The target is Histone deacetylase interacting domain-containing protein, from Solanaceae.

Target sequence: MERSGRTACAVSFVQRLQLHPRIFAQFERAMNDYSTQKLDITHLVSELETLFQFHPDFLTGYRIFLPPHLRATLPPPPPQSPKKKGPSIIVLKPFIEFMNKLQKRFANERGVIVQYLETIRKLKQGKLSNKEAYNEIMRVFGEENQDLMDEFEFLLLGRNGIIRKEKKTKKITMEDEMNSMEDEMFELDVNLSRRKTAEDSAQKLMNSLQQQQHEEEDQQINIDIKFSAVSLGYIRKIYKEEGSSVITRLRDDPTSVLPKILKKLESEEEVLIRKWRDIHEKKKNPCN

Starting binder: SSSSRRKERRKRRIEEKMKAALSLFDKMAKAIEDAKLSKKEREEKIEELIDELIDILLKILKMA

Backbone model:
């Protein structure tokens, strides 16, 4: 009777938790690490208390998964490293990915994005607690955007190693795959534009130096005037480890290196266009 | 109308600036990850980047 009642409660808890897929994934990983002895009970409790901090029902309910002697009295959480300031978002990449989603969702409601950013600013300044920020963002997003609210909650949990990294074989839905393709195509478009700008600057400089040789002028070339910082950064990037050396040579002896840079930029165009075509074909037929 | 076209061009310009800022800061985050920094130094630089990104995004959104 009592075992049957606990089983029903456990099923109900998991069913409710599965409505929050990101939290559910973290719960599963924590429980697995506990069961495989990678995580002791004190650290498990600390992680679950943080994981469920915005869900009082999960805070109460998760105790059914603890050893029986701990259900009434939780162990103290382990000492944490002192935090200097209020809550912070220390993971920049998820923050940027979330901003890209907000920009798509609220493209015609930029005031929502402003209110979100103002709330995050207050949170980082210590003027709001995590709970106050959570409640304000919930009001700003509205009930129809629960998916964004779940993701924002995850960003708030991304402090101090609490969030466990997913395995490399992340579950992939059709929607997730399409969003990843759109992001990759956008970056390819930006890189194609940067490549073209760098190529134009390099070609202009090469033409100028050829004309200057005809006129027998001995002039020092300032490449920081001839190239934008973005263009120099792009050239450095495509040369990888040798990027700093190539930029130094461009400053010191542009006539000798410009033909090589132009050839490299041409080959990079072919690489970028091939990647763009491959992604575009996958988008047309995502089942491949 | 010319007013509607001007509004649409302003929206598109803001969107382009937002995307450019986000792309730039993503690359700066990757550079921080590749740098030989202690955990504390990395966290401090990431906090600074987020503060700067928020300021830039708010400036872009409020220019319109």
């Amino acid at each position: 009777m009592e075992r049957s009642g606990r089983t029903a409660c456990a099923v109900s808890f998991v069913q409710r938790l599965q409505l929050h897929p990101r939290i559910f994934a973290q719960f599963e990983r924590a429980m697995n690490d506990y069961s495989t002895q990678k995580l002791d009970i004190t650290h498990l409790v600390s992680e679950l208390e943080t994981l469920f901090q915005f869900h009082p029902d999960f805070l109460t309910g998760y105790r059914i998964f603890l050893p029986p002697h701990l259900r009434a009295t939780l162990p103290p959480p382990p000492p944490q490293s002192p935090k200097k300031k209020g809550p912070s978002i220390i993971v920049l990449k998820p923050f940027i990915e979330f901003m890209n989603k907000l920009q798509k969702r609220f493209a015609n409601e930029r005031g929502v994005i402003v209110q979100y950013l103002e709330t995050i600013r207050k949170l980082k300044q210590g003027k709001l607690s995590n709970k106050e920020a959570y409640n304000e963002i919930m009001r700003v997003f509205g009930e129809e955007n629960q998916d964004l609210m779940d993701e924002f909650e995850f960003l708030l949990l991304g402090r101090n190693g609490i969030i466990r990294k997913e395995k490399k074989t992340k579950k992939i839905t059709m929607e997730d795959e399409m969003n990843s393709m759109e992001d990759e195509m956008f970056e390819l478009d930006v890189n194609l534009s940067r490549r073209k700008t760098a190529e134009d600057s390099a070609q202009k400089l090469m033409n100028s130096l050829q004309q200057q040789q005809h006129e027998e002028e001995d002039q020092q070339i300032n490449i920081d005037i001839k190239f934008s910082a973005v263009s120099l950064g792009y050239i450095r990037k495509i040369y990888k480890e040798e990027g700093s050396s190539v930029i130094t040579r461009l400053r010191d002896d542009p006539t000798s290196v410009l033909p090589k840079i132009l050839k490299k930029l041409e080959s990079e165009e072919e690489v970028l266009i091939r990647k763009w075509r491959d992604i575009h074909e996958k988008k047309k037929n995502p089942c491949n | 109308s010319s007013s509607s076209r001007r509004k649409e061009r302003r929206k598109r310009r803001i969107e382009e600036k937002m995307k450019a800022a986000l792309s730039l800061f993503d690359k700066m985050a990757k550079a921080i990850e590749d740098a030989k920094l202690s955990k504390k130094e990395r966290e401090e630089k990431i906090e600074e980047l987020i503060d700067e990104l928020i300021d830039i995004l708010l400036k872009i959104l409020k220019m319109a």

Nothing here was measured: every structure and every binding outcome is computed by a model.

## Trial 1: Lys7Glu + Leu22Met

Both residues sit on helix 1 of the binder. Lys7 has no steady contact with the target, while Leu22 packs against the target's Ile96 and Met99. Should Lys7Glu + Leu22Met be adopted, the target is predicted to be held more tightly. Glu7 still touches nothing steadily, and Met22 keeps both of Leu22's contacts. The pose shifts, and the binder's Ile46 and Leu49 lose their packing on Leu92. The contacts don't explain the gain, and the pair can't be separated. Both mutations enter the template.

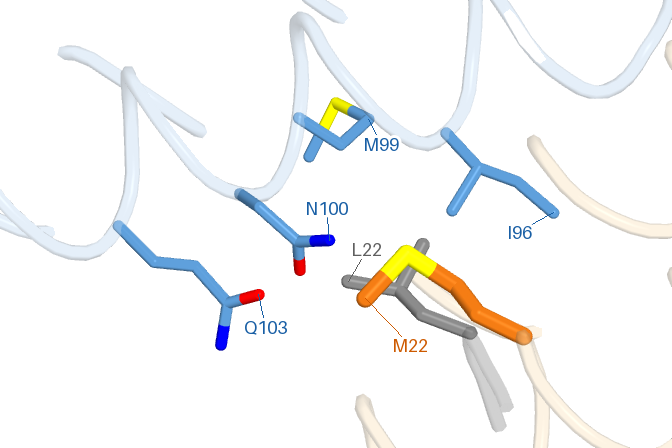
Leu22Met, with the old side chain in gray, the new one in orange and the target's Ile96, Met99, Asn100 and Gln103 in blue. Throughout, dashed lines are the polar contacts of just the one model drawn; the text follows the consensus of the predictions, so the two can differ.

## Trial 2: Asp26Tyr + Leu53Tyr

Asp26, on helix 1, only grazes the target's Leu92 and Ile96. Leu53, on helix 2, packs on Phe95. Predicted affinity class for Asp26Tyr + Leu53Tyr: badly compromised. Tyr26 now packs on Ile96 and Tyr53 stays on Phe95. The binder's Glu33 even gains a hydrogen bond to the backbone of Ile89, but Ile54 loses Phe95. Perhaps the larger, more polar tyrosines suit this greasy surface poorly. The template is unchanged.

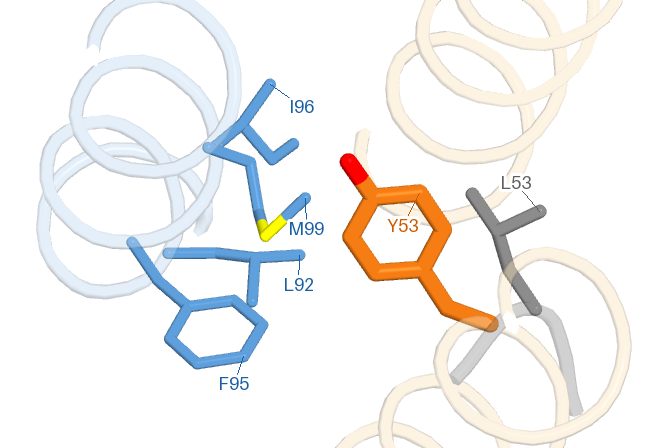
Leu53Tyr, with the target's Leu92, Phe95, Ile96 and Met99.

## Trial 3: Asp26Glu + Leu58Gln

Asp26 again makes only slight contact with Leu92 and Ile96. Leu58, on helix 2, is buried against the target's Val114, Leu117 and Glu118. If Asp26Glu + Leu58Gln is applied to the binder, predicted binding goes down sharply. The model finds no placement it trusts, so there are no new contacts to read. Asp26Glu keeps the charge, whereas Leu58Gln puts a polar group where a greasy one was, which may be the costlier change. The template is unchanged.

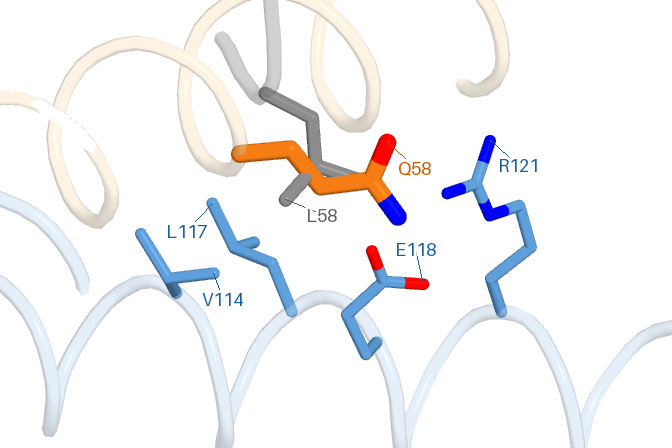
Leu58Gln laid onto the earlier design's pose, with the target's Val114, Leu117, Glu118 and Arg121.

## Trial 4: Lys11Ser

Lys11, on helix 1, makes a hydrogen bond to the target's Asn108. Should Lys11Ser be adopted, the target is predicted to be held about equally tightly. The short Ser11 gives up that bond and merely brushes Ala107 and Arg110. The pose shifts, and the binder's Ile50 picks up packing on Ile90. That new greasy contact may make up for the lost hydrogen bond. With no clear gain, the template keeps Lys11.

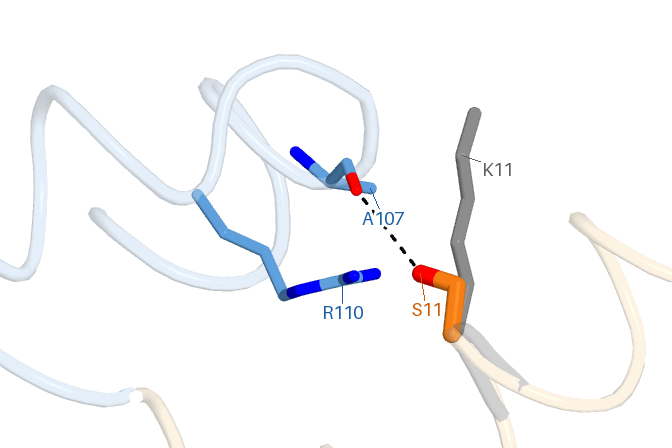
Lys11Ser, with the old binder laid onto the new pose and the target's Ala107 and Arg110.

## Trial 5: Glu15Arg + Glu47Asp

Glu15, on helix 1, lies lightly against the target's Gln103. Glu47, on helix 2, does more: it packs on Ser88, hydrogen-bonds to it, and forms a salt bridge with Lys124. Predicted affinity class for Glu15Arg + Glu47Asp: essentially unaltered. Arg15 touches Gln103 as lightly as before. Asp47 keeps the salt bridge but loses Ser88. Keeping the negative charge at 47 probably preserves the pairing with Lys124. The template stays as it was.

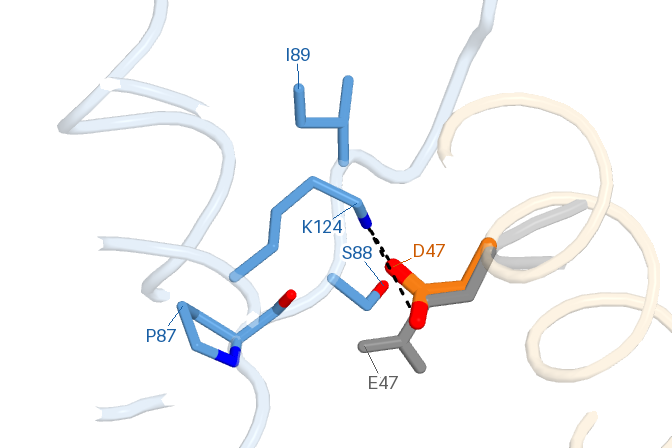
Glu47Asp, with the old binder laid onto the new pose and the target's Pro87, Ser88, Ile89 and Lys124.

## Trial 6: Met18Gly + Asp55Arg

Met18, on helix 1, packs on the target's Gln103. Asp55, on helix 2, forms a salt bridge with Arg121. If Met18Gly + Asp55Arg is applied to the binder, predicted binding goes down by a large margin. Gly18 has no side chain to offer and touches nothing steadily, while Arg55 only skims Arg121. The binder's Leu57 also loses Met99. Replacing an attractive charge pair with two positive charges is a likely part of the cost, though the glycine may share it. The template is unchanged.

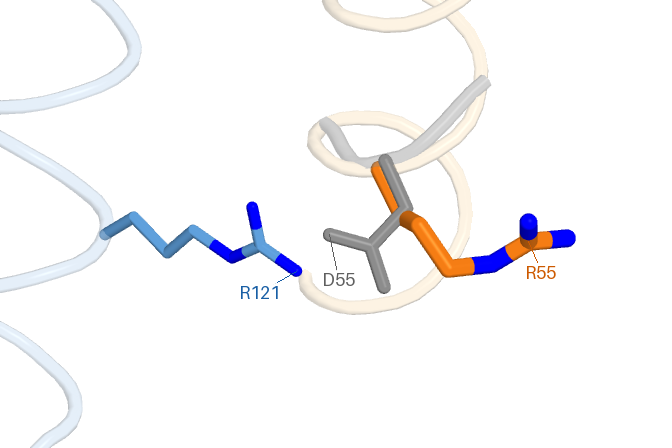
Asp55Arg, with the target's Arg121.

## Trial 7: Met22Lys + Glu43Arg

Met22, on helix 1, packs on the target's Ile96 and Met99. Glu43, on helix 2, packs on Ile90. Should Met22Lys + Glu43Arg be adopted, the target is predicted to be held more weakly. Lys22 stays on Ile96 and gains hydrogen bonds to Asn100 and Gln103, but leaves Met99. Arg43 swings to a different area, packing on Asn160 and hydrogen-bonding to the backbone of Gly161, with Arg164's like charge close by. The new polar contacts seem not to repay the lost greasy ones. The template is unchanged.

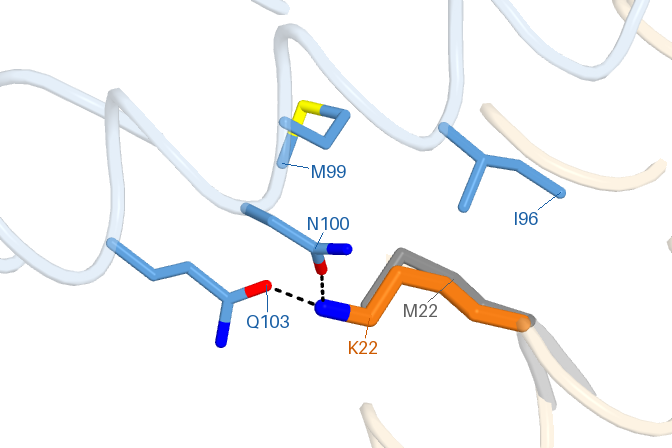
Met22Lys, with the old binder laid onto the new pose and the target's Ile96, Met99, Asn100 and Gln103.

## Trial 8: Glu43Asn + Leu61Tyr

Both residues are on helix 2. Glu43 packs on the target's Ile90, and Leu61 packs on Arg110, Ile113 and Val114. Predicted affinity class for Glu43Asn + Leu61Tyr: severely compromised. Asn43 loses its steady contact, but Tyr61 keeps all three of Leu61's. Ile50 gains Ile90, while Ile54 gives up Leu117. The contact changes look too small for so large a drop; the bulk of tyrosine may fit badly at 61. The template is unchanged.

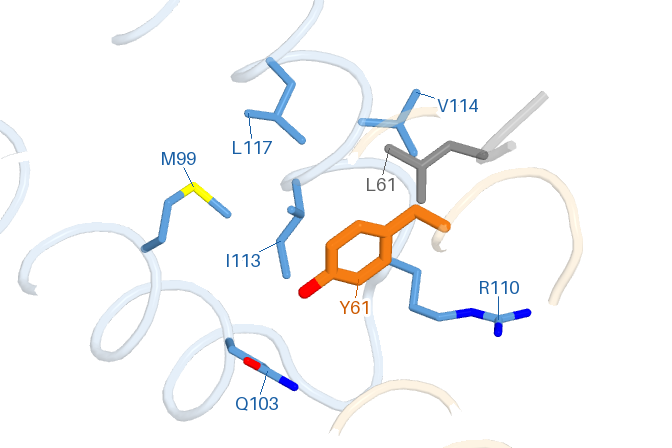
Leu61Tyr, with the target's Met99, Gln103, Arg110, Ile113, Val114 and Leu117.

## Trial 9: Glu47Trp + Lys62Phe

Both residues are charged and on helix 2. Glu47 holds the target's Ser88 and pairs with Lys124. Lys62 forms a salt bridge with Glu118, though Arg121's like charge is also near. If Glu47Trp + Lys62Phe is applied to the binder, predicted binding goes down steeply. Trp47 packs on Lys124, Ile162 and Ile163, and Phe62 on Val114. The aromatic rings find surface to cover, but both salt bridges are gone, which plausibly accounts for some of the loss. The template is unchanged.

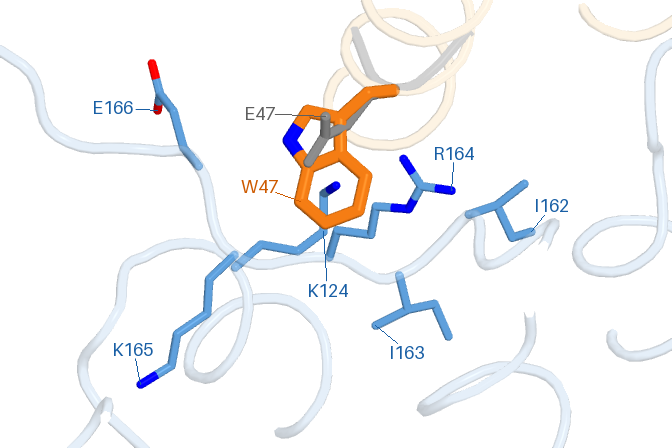
Glu47Trp, with the old binder laid onto the new pose and the target's Lys124, Ile162, Ile163, Arg164, Lys165 and Glu166.

## Trial 10: Glu47Asp

This is the helix 2 mutation from trial 5, now without Glu15Arg. Glu47 packs on and hydrogen-bonds to the target's Ser88, and pairs with Lys124. Should Glu47Asp be adopted, the target is predicted to be held more tightly. Asp47 keeps the salt bridge and the packing on Ser88, and trades the hydrogen bond to Ser88 for one to the backbone of Ile89. Ile54 gains Arg121, while Leu57 loses Met99. The shorter acid seems to suit this spot, and Arg15 may have masked that in trial 5. Asp47 enters the template.

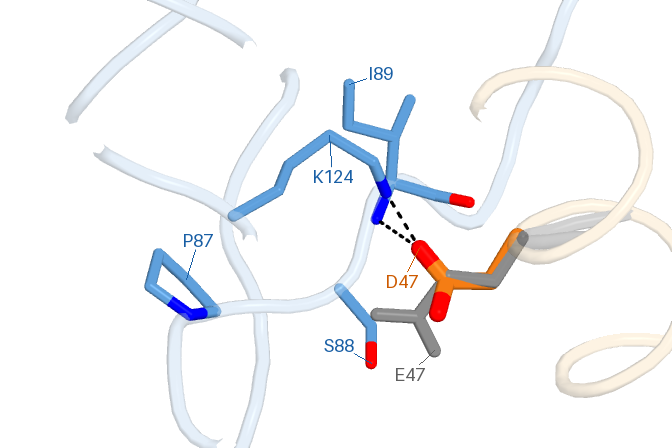
Glu47Asp, with the old binder laid onto the new pose and the target's Pro87, Ser88, Ile89 and Lys124.

## Trial 11: Lys19Asp + Leu58Ile

Lys19, on helix 1, barely reaches the target's Gln103. Leu58, on helix 2, now packs on Val114, Leu117, Glu118 and Arg121. Predicted affinity class for Lys19Asp + Leu58Ile: heavily compromised. Asp19 has no steady contact, and Ile58 keeps only Leu117 and Glu118. Helix 1 loses Lys11's bond to Asn108 and the packing of Ile14 and Met18, though Phe25 and Met28 gain contacts. Isoleucine is as greasy as leucine but differently shaped, so fit may be the issue. The template is unchanged.

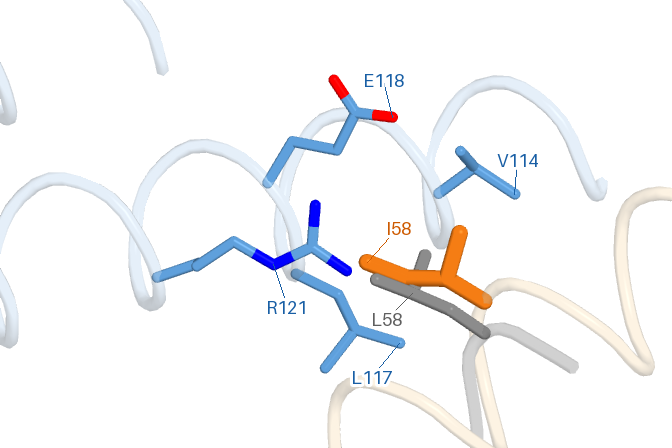
Leu58Ile, with the target's Val114, Leu117, Glu118 and Arg121.

## Trial 12: Ile50Leu + Leu58Ile

Both residues are on helix 2. Ile50 packs on the target's Ile89, Leu92 and Phe95; Leu58 has the same four contacts as before. If Ile50Leu + Leu58Ile is applied to the binder, predicted binding goes down. Leu50 exchanges Ile89 for Lys124, and Ile58 again lacks Val114 and Arg121. Glu43 and Ile46 also come away from Ile90. The thinner greasy contact is a reasonable explanation, shared between the two mutations. The template is unchanged.

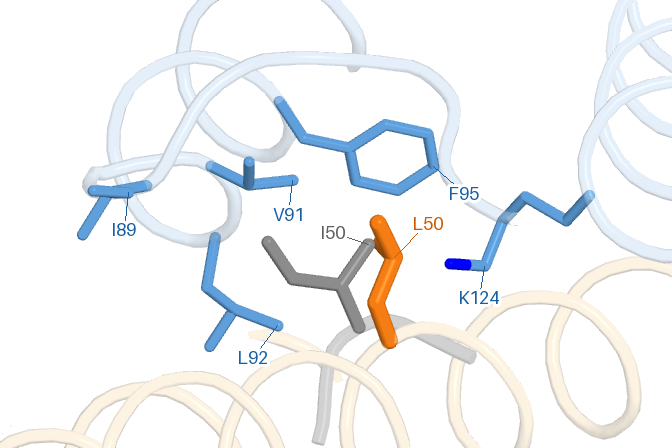
Ile50Leu, with the target's Ile89, Val91, Leu92, Phe95 and Lys124.

## Trial 13: Leu58Ile

Here the position 58 mutation stands alone, against Leu58's packing on the target's Val114, Leu117, Glu118 and Arg121. Should Leu58Ile be adopted, the target is predicted to be held much more weakly. Ile58 keeps Leu117 and Glu118 only, and helix 1 loses the same contacts as in trial 11. The mutation is thus enough by itself for a large predicted loss, probably through shape. Why it fares worse here than alongside Ile50Leu, the contacts don't say. The template is unchanged.

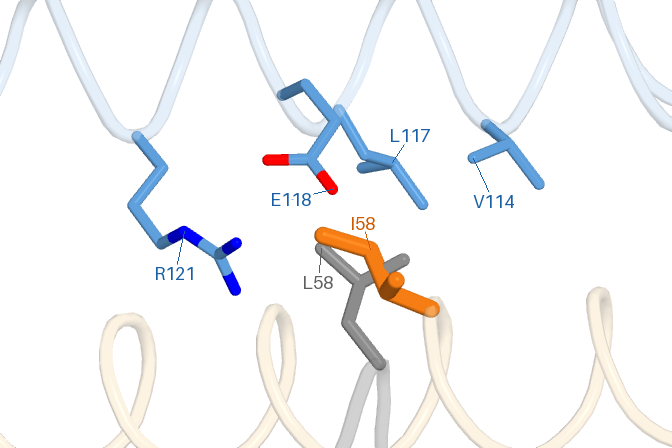
Leu58Ile, with the old binder laid onto the new pose and the target's Val114, Leu117, Glu118 and Arg121.

## Trial 14: Ile50Leu

This is the other half of trial 12. Ile50 packs on the target's Ile89, Leu92 and Phe95. Predicted affinity class for Ile50Leu: compromised. Leu50 keeps all three contacts and adds Lys124, while the neighboring Ile54 loses Arg121. That small exchange hardly explains the result; a subtle difference in side-chain shape is possible. The template is unchanged.

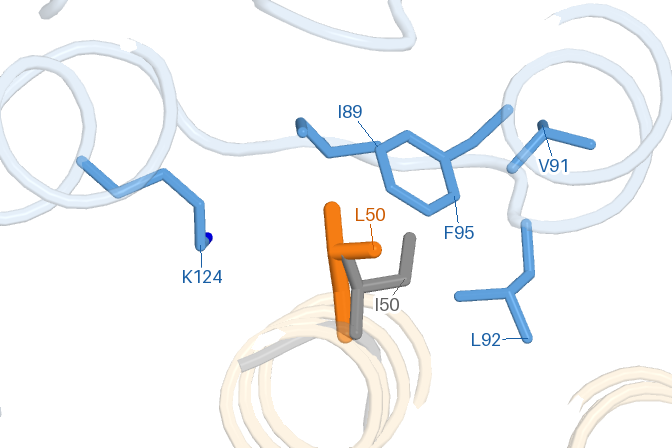
Ile50Leu, with the target's Ile89, Val91, Leu92, Phe95 and Lys124.

## Trial 15: Leu24Tyr + Ile54Leu

Leu24, on helix 1, has no steady contact with the target. Ile54, on helix 2, packs on Phe95, Leu117, Ile120, Arg121 and Lys124. If Leu24Tyr + Ile54Leu is applied to the binder, predicted binding goes down greatly. Tyr24 just brushes Arg194, Val230, Gly233 and Tyr234. Leu54 loses Leu117, and Glu43 and Ile46 lose Ile90. Less greasy contact along helix 2 may contribute, but neither mutation can be singled out. The template is unchanged.

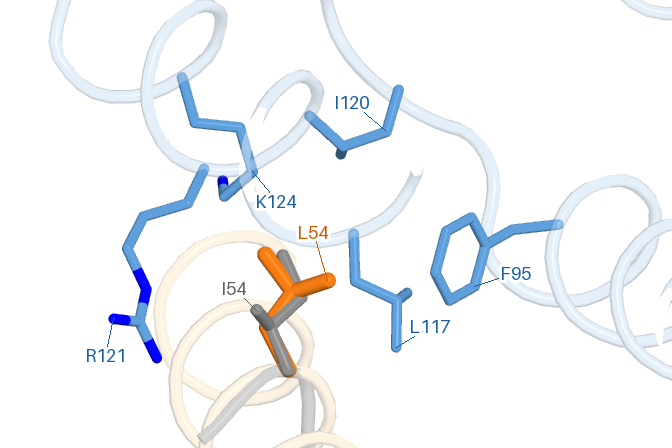
Ile54Leu, with the old binder laid onto the new pose and the target's Phe95, Leu117, Ile120, Arg121 and Lys124.

## Trial 16: Leu53Ile

Leu53, on helix 2, packs on the target's Phe95. Should Leu53Ile be adopted, the target is predicted to be held more weakly. Ile53 keeps Phe95 and adds Ile96, and Phe25, Ile46 and Leu49 gain contacts too; only Ile54's touch on Lys124 is lost. On contacts alone this should look favorable, so they don't explain the outcome. The template is unchanged.

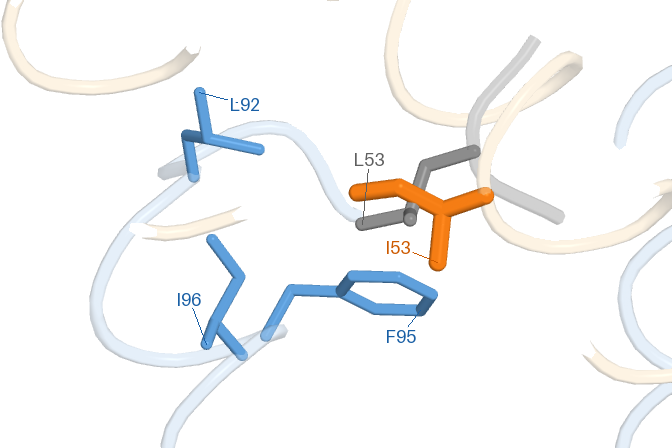
Leu53Ile, with the target's Leu92, Phe95 and Ile96.

## Trial 17: Lys19His + Leu58Ala

Lys19, on helix 1, makes only a faint contact with the target's Gln103. Leu58, on helix 2, packs on Val114, Leu117, Glu118 and Arg121. Predicted affinity class for Lys19His + Leu58Ala: strongly compromised. The model settles on no reliable pose, so new contacts can't be described. Alanine is much smaller than leucine and would probably leave the site underfilled. The template is unchanged.

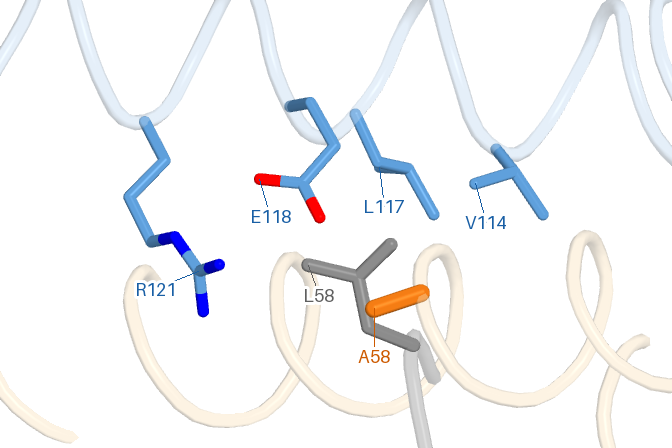
Leu58Ala laid onto the earlier design's pose, with the target's Val114, Leu117, Glu118 and Arg121.

## The best design and what the target wants

The best design is the template from trial 10: the starting binder with Lys7Glu, Leu22Met and Glu47Asp. It is predicted to bind far better than the start.

Final binder: SSSSRREERRKRRIEEKMKAAMSLFDKMAKAIEDAKLSKKEREEKIDELIDELIDILLKILKMA

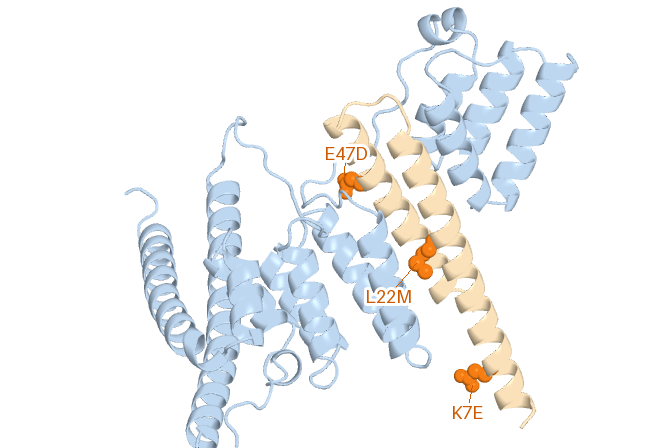
The whole final complex, target pale blue and binder pale orange, with the side chains that differ from the start as orange spheres.

The predictions favor a greasy stripe along helix 2, facing the target's Leu92, Phe95, Leu117 and Val114. Leucine at 58 is the clearest need: isoleucine alone costs a lot, and glutamine and alanine also fail, though in pairs. Isoleucine at 50 and leucine at 53 are each preferred over their close relatives when tested alone. Isoleucine at 54 and leucine at 61 look worth keeping, on evidence from paired mutations only.

Charges frame that stripe. An acid at 47 suits Lys124, with aspartate predicted better than glutamate. Aspartate at 55 faces Arg121 and lysine at 62 faces Glu118; losing either pairing coincides with a large predicted drop, but always beside a second mutation.

On helix 1, methionine at 22 suits Ile96 and Met99, and methionine at 18 covers Gln103, while position 11 tolerates serine. The predictions advise against polar or undersized residues at 58, positive charge near Arg121, and the assumption that similar greasy residues are interchangeable. They also warn that keeping or adding contacts does not guarantee better predicted binding.